Scientist: The target is a bacterial DUF2147 domain-containing protein: MIKSALTLSLGLLSLAAHAQMSPVGLWRSIDDESKQPKAEIRISQNAAGGLSGVVERSLQNNPNTEPNCNLCTDDRKDKPKIGMEIIRGGQQSDGKAVWEGGKILDPENGKNYSLRLTPIDGGKKLEVRGFIGAPILGRTQTWIRVQ

The starting nanobody, numbered sequentially along its chain, is: EVQLVESGGGLVQPGGSLRLSCAASGFTFTLSDIIHWVRRAPGKGEELVARIRVKTGKTYYADSVKGRFTISADISKNTAYLQMNSLRVEDTAVYYCARTEFHENSLFAFRGPAHWGQGTLVTVSS

The two are predicted to dock like this:
Amino acid sequence: MIKSALTLSLGLLSLAAHAQMSPVGLWRSIDDESKQPKAEIRISQNAAGGLSGVVERSLQNNPNTEPNCNLCTDDRKDKPKIGMEIIRGGQQSDGKAVWEGGKILDPENGKNYSLRLTPIDGGKKLEVRGFIGAPILGRTQTWIRVQ
Amino acid sequence: EVQLVESGGGLVQPGGSLRLSCAASGFTFTLSDIIHWVRRAPGKGEELVARIRVKTGKTYYADSVKGRFTISADISKNTAYLQMNSLRVEDTAVYYCARTEFHENSLFAFRGPAHWGQGTLVTVSS
């Protein structure tokens, strides 16, 4: 007596690396004019979902660069730019892959910009939009994931 | 003192034309500037109407104004312009000029804070 083998159709589970559709990680900032890398920024998330971004290192070799944020006007005034928290706050918008409501400091001019972050290209890139006042005047840059 | 001063608004009939000007004072437009025209219609939010990269002449226009409006900049006169042709009632708004700054040695590629004018009213009415 030959029993019929039940053929189980095993669907191939493609586990894409989609876990990185998040601003969390280590990112390399790119100057949108020269296309040169400028710095590496580590973005982390607290338990409430808010973001924190820290400059881990500079990728610029400019010996005349001021190492401290002397133009900052808050708790970061005169503090070293390397190791500085420059991204503060932000929340994911409506379950979309868009984070809004946070701020980004440019330590070269001491200005805080309202911030929108959008992971793109499967999480390999991050659209970083900084603006003051109306978002329609903002500038968007694309950062590259390192980790 | 850094200022942007809009002028050239007024009352015009549908199908008419106006030319808006945006004069810079206390600074000079440079090739690194981006100049924007933004409008606010009654009961509506802000709309980016047009933008020009001074260095490249590259432009952007809102779909609602493409083919009717032309943005330009004349660095020698320290002035930007918005030529508005074939005006419609829905073009009625306060029009604002804005400039985004470029700062060398920015750790990020963000361009400095925007400067805004006070606006000029355009009314398109029969």
């Amino acid at each position: 007596m030959i029993k019929s083998a039940l053929t189980l159709s095993l669907g191939l589970l493609s586990l894409a690396a989609h876990a990185q559709m998040s601003p969390v990680g280590l990112w390399r900032s790119i100057d949108d004019e020269s296309k040169q890398p400028k710095a590496e920024i580590r973005i982390s998330q607290n338990a409430a979902g808010g973001l924190s971004g820290v400059v881990e290192r500079s990728l610029q070799n400019n010996p005349n660069t001021e190492p401290n944020c002397n133009l900052c006007t808050d708790d970061r005034k005169d503090k070293p730019k390397i190791g500085m928290e420059i991204i503060r706050g932000g929340q994911q918008s409506d379950g979309k892959a868009v984070w809004e409501g946070g701020k980004i400091l440019d330590p070269e001019n001491g200005k805080n910009y309202s911030l929108r972050l959008t992971p793109i290209d499967g999480g390999k890139k991050l659209e970083v939009r900084g603006f003051i006042g109306a978002p329609i005047l903002g500038r968007t840059q694309t950062w590259i994931r390192v980790q | 003192e850094v200022q942007l001063v809009e002028s050239g608004g007024g009352l015009v009939q549908p199908g008419g034309s106006l030319r808006l000007s945006c004069a810079a004072s206390g600074f000079t437009f440079t090739l690194s500037d981006i100049i924007h025209w933004v409008r606010r219609a009654p009961g509506k939010g802000e709309e980016l109407v047009a933008r020009i990269r001074v260095k490249t002449g590259k432009t952007y226009y809102a779909d609602s104004v493409k083919g009717r409006f032309t943005i330009s900049a004349d660095i020698s006169k320290n002035t930007a312009y918005l030529q508005m042709n074939s005006l419609r009632v829905e073009d009625t708004a306060v029009y604002y000029c804005a400039r985004t700054e470029f700062h060398e040695n920015s750790l990020f590629a963000f361009r400095g804070p925007a400067h805004w004018g006070q606006g000029t009213l355009v009314t398109v009415s029969s």

All structures and outcomes here come from computation, not from measurement.

What happens with H103→D in the binder's CDR3?

Colleague: It ranks far better and becomes the template. Histidine only grazes target N109, whereas aspartate rests against it. Binder T100 also gains contact with target L137, and binder L107 meets target K38 and forms a backbone hydrogen bond to target D106. Some neighboring contacts are lost, so the benefit may come from the loop resettling as a whole.

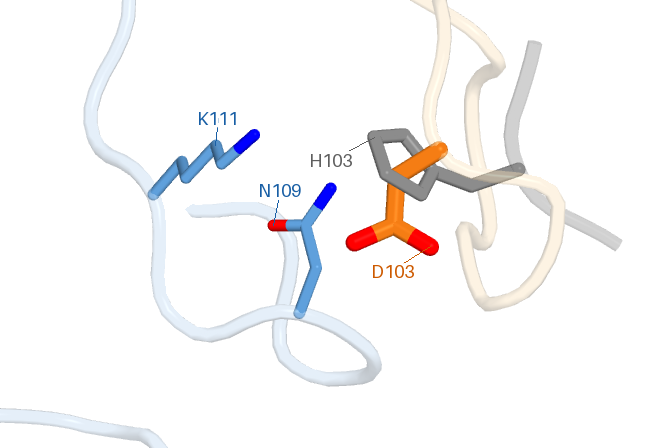
H103→D beside target N109 and K111, with the old side chain gray, the new one orange and target residues blue. Dashes in these pictures mark polar contacts in a single prediction; a bond that most other predictions lack is treated as absent in the text.

Scientist: How does A109→E fare in the same loop?

Colleague: Worse, so alanine stays. Glutamate keeps the backbone hydrogen bond to target R139 and adds packing and a salt bridge there, but it also sits near the negative target D31. Binder F108 stops packing against target Q141 too. Those costs may outweigh the new charge pair.

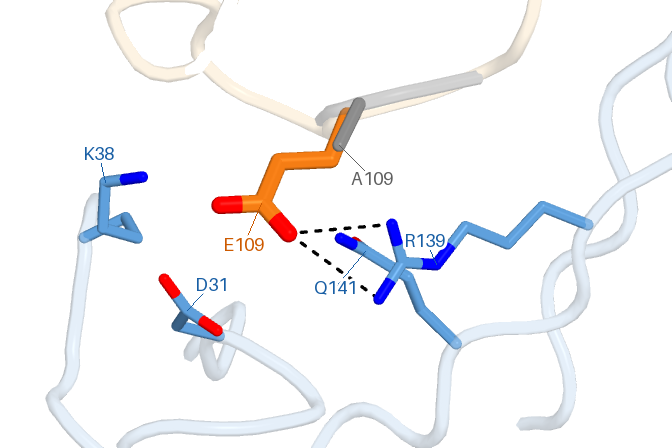
A109→E with target D31, K38, R139 and Q141.

Scientist: And F110→M, next door?

Colleague: That variant ranks far worse. Phenylalanine lies against target I104, Y113, G130 and R139, while methionine retains only Y113 and G130. A flexible chain apparently covers this surface less well than a broad ring, even though both are hydrophobic.

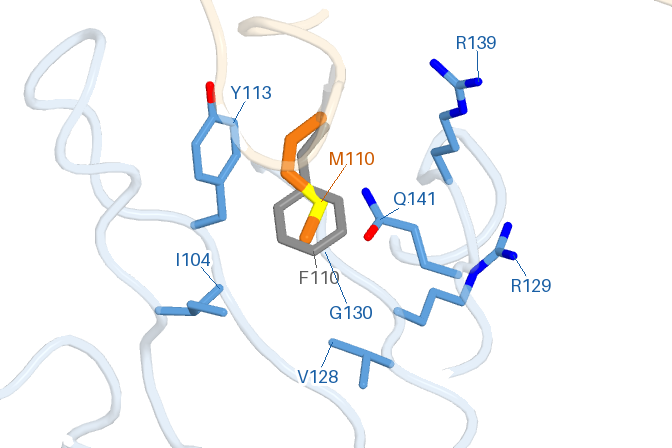
F110→M among target residues including I104, Y113, G130 and R139.

Scientist: What about S106→T, also in CDR3?

Colleague: It ranks about level with the template, which keeps serine. Serine just brushes target D106, E108 and N109. Threonine hydrogen-bonds to D106, leans on the other two and bonds through its backbone to target K38. Elsewhere, binder F102 reaches target R139 and binder F108 loses target I41. Added contacts need not improve a design.

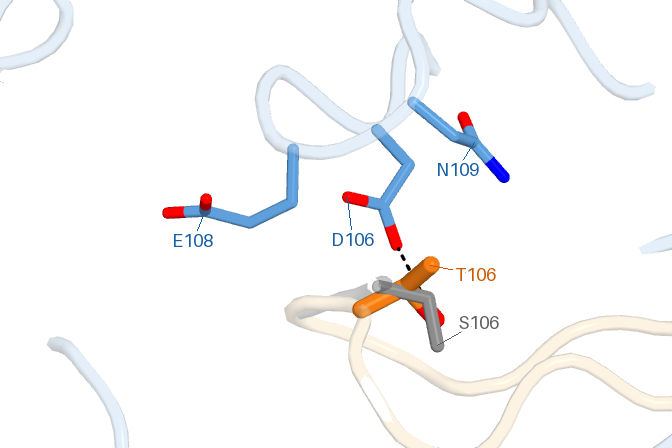
S106→T next to target D106, E108 and N109.

Scientist: What does the adjacent swap L107→F do?

Colleague: The ranking hardly moves, and leucine stays. Both residues touch target K38 and P107 and make a backbone hydrogen bond to target D106. Phenylalanine adds target A39 and E108 and a backbone bond to K38, while binder F108 loses target I41. There seems to be room for a ring but little reward.

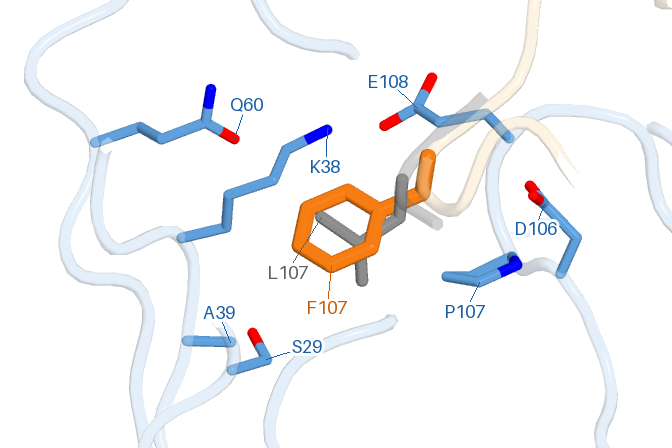
L107→F with target residues including K38, A39, D106, P107 and E108.

Scientist: Moving along CDR3, how about F108→G?

Colleague: It ranks far worse. Phenylalanine nestles among target I41, I86, I104, D106, Q141 and W143, with backbone hydrogen bonds to D106 and Q141. With glycine, the binder adopts a different pose, and this position bonds to target S29 instead. The ring probably anchors the loop in that largely hydrophobic pocket.

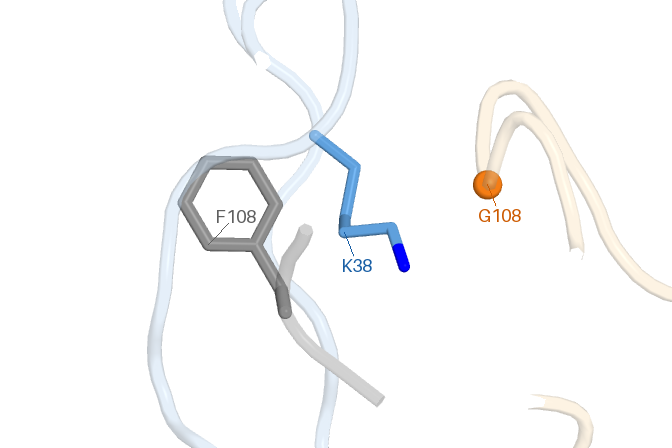
F108→G near target K38, with the old binder laid onto the new pose.

Scientist: Where does F110→Q land?

Colleague: Far worse than the template. Glutamine trades the ring's packing for a backbone hydrogen bond to target Y113 and contact with target I132. The pose shifts, breaking binder R53's salt bridge to target E33 and moving binder L107 off target K38 and P107. Together with methionine, this suggests that the site favors an aromatic ring over a flexible chain, polar or not.

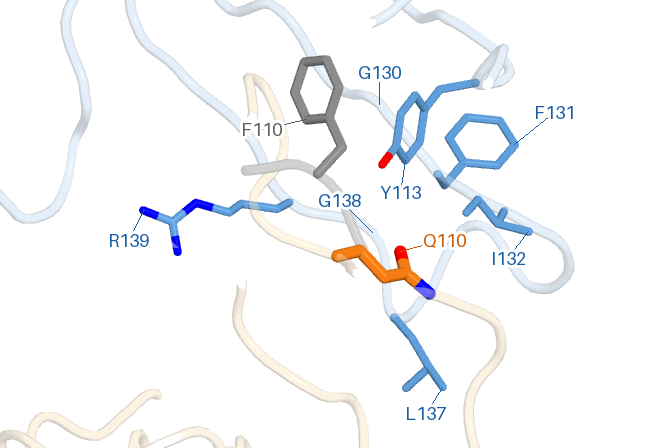
F110→Q with target residues including Y113, G130, I132 and R139.

Scientist: And S106→K?

Colleague: This one ranks far worse. Serine's light contacts give way to a complex that cannot be modelled reliably, so no new contacts explain the result. Since threonine is tolerated, lysine's length or charge may be the difficulty.

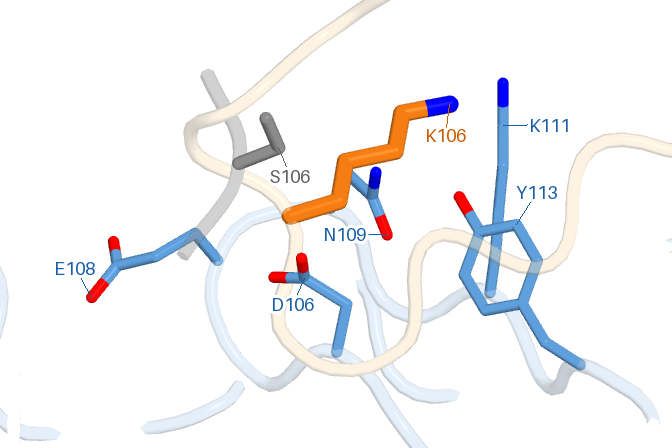
S106→K laid onto the earlier design's pose, near target D106, E108, N109, K111 and Y113.

Scientist: What comes of F108→A?

Colleague: A far worse ranking. The prediction finds no dependable placement for the binder, so alanine's contacts are unknown. Its methyl group presumably cannot fill the space the ring occupies between target I86, I104 and W143. That would also fit the glycine result.

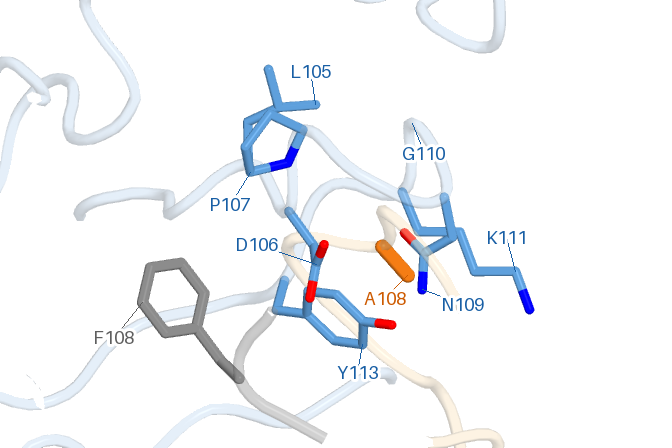
F108→A laid onto the earlier design's pose, with target residues including L105, D106, P107 and Y113.

Scientist: How does R111→P, further along CDR3, compare?

Colleague: It ranks better and joins D103 in the template. Arginine hydrogen-bonds to the backbone of target L137 and G138, but lies against target R139, another positive charge. Proline gives up those bonds and sits on G138. Binder D103 gains a hydrogen bond to target N109, though binder F108 loses target I41. Relief of repulsion, a stiffer loop or both could account for the gain.

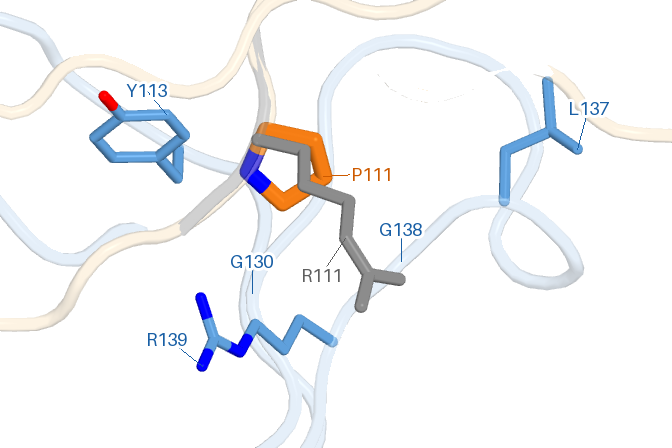
R111→P beside target Y113, G130, L137, G138 and R139.

Scientist: On this template, what does F108→G do?

Colleague: It ranks far worse. Glycine keeps the backbone hydrogen bond to target Q141 but none of the pocket packing. Binder D103 also loses its contacts with target N109 and a salt bridge to target K111, suggesting that the ring supports other parts of the loop.

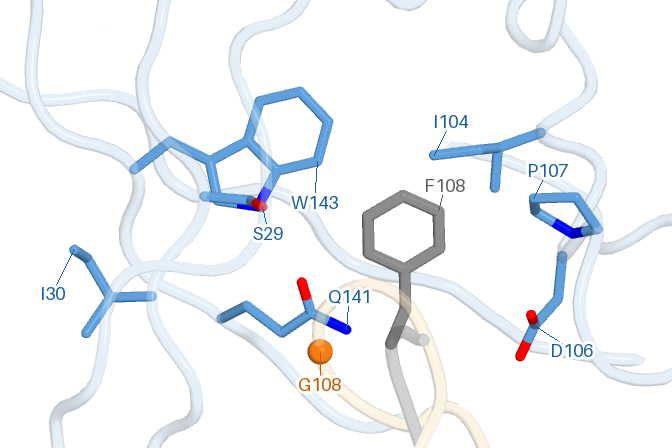
F108→G among target residues including I104, D106, Q141 and W143.

Scientist: What about R53→H, over in CDR2?

Colleague: The ranking is essentially unchanged, and arginine is retained. Its salt bridge to target E33 disappears, and histidine makes no consistent contact with the target. That charge pair seems to contribute little.

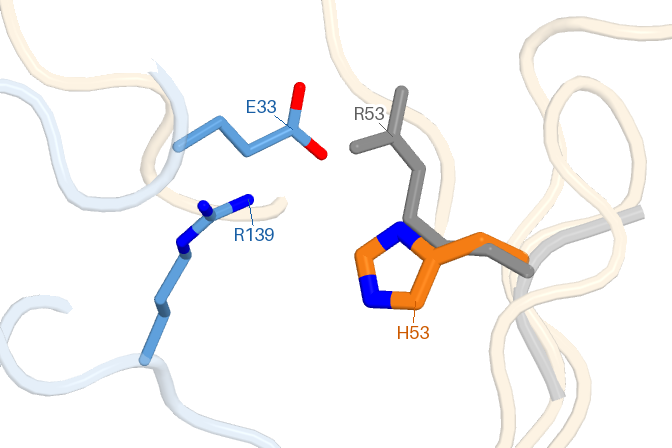
R53→H with target E33 and R139.

Scientist: And A114→P, near the end of CDR3?

Colleague: That ranks better and is carried into the template. Alanine scarcely reaches target L137, whereas proline settles against it, although binder F108 stops packing on target Q141. Proline's ring offers the leucine more nonpolar surface and may also steady the backbone.

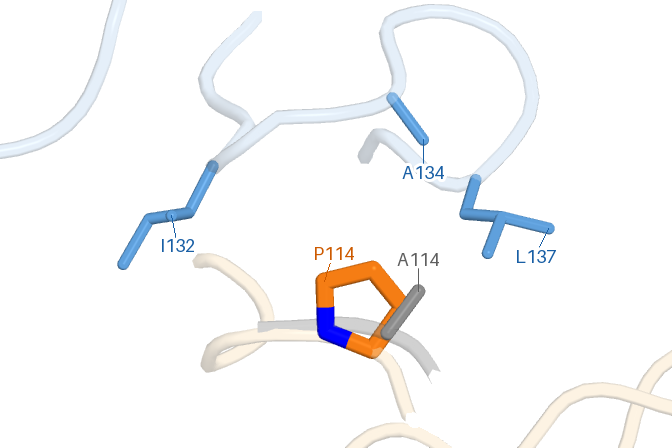
A114→P beside target I132, A134 and L137.

Scientist: How does A98→G do, at the base of CDR3?

Colleague: It ranks worse, so alanine remains. The methyl group touches target L137, which glycine hardly does, and binder D103 loses its hydrogen bond to target N109. Lost packing or added flexibility could be responsible.

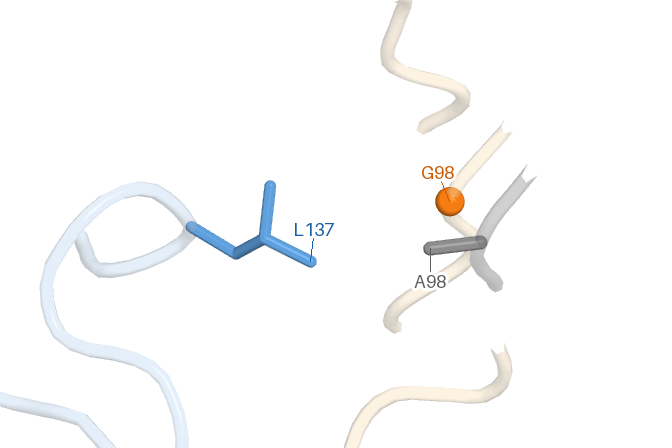
A98→G next to target L137.

Scientist: With both proline swaps in place, what about F108→G?

Colleague: Again it ranks far worse. Packing against target I86, I104, D106 and W143 vanishes, leaving this position only its backbone bond to target Q141. Binder D103 loses its salt bridge to target K111, and binder E104 comes close to the like-charged target E33. The prolines evidently cannot compensate for the missing ring.

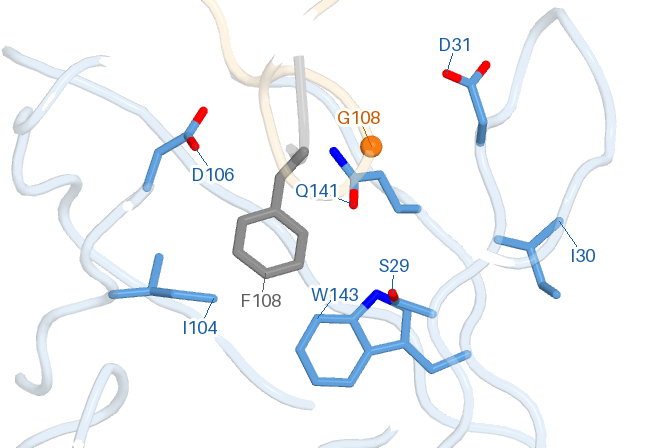
F108→G with target residues including S29, I104, D106, Q141 and W143.

Scientist: Which design comes out best overall?

Colleague: The one combining H103→D, R111→P and A114→P, which ranks far better than the start and has a confidently predicted interface. Its sequence is: EVQLVESGGGLVQPGGSLRLSCAASGFTFTLSDIIHWVRRAPGKGEELVARIRVKTGKTYYADSVKGRFTISADISKNTAYLQMNSLRVEDTAVYYCARTEFDENSLFAFPGPPHWGQGTLVTVSS

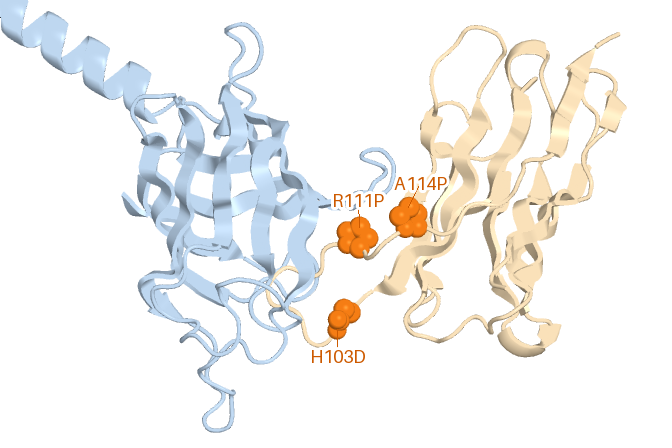
The whole final complex, with the target pale blue, the binder pale orange and side chains that differ from the start as orange spheres.

Scientist: So what does this target want from a binder?

Colleague: The predictions favor aromatic anchors in CDR3: binder F108 against target I86, I104 and W143, and binder F110 against target I104, Y113 and G130. The nearby binder backbone hydrogen-bonds to target D106, R139 and Q141. Aspartate suits binder position 103, where it ends up pairing with target N109 and K111.

They also favor nonpolar cover for target L137, supplied by binder A98 and P114 alongside H36, T100 and framework W116. At binder position 111, proline is preferred to an arginine beside target R139. There is some latitude in the binder for histidine at 53, threonine at 106 or phenylalanine at 107.

The binder changes they disfavor are shrinking F108, trading F110 for a flexible chain, removing the methyl at 98, and introducing lysine at 106 or glutamate at 109.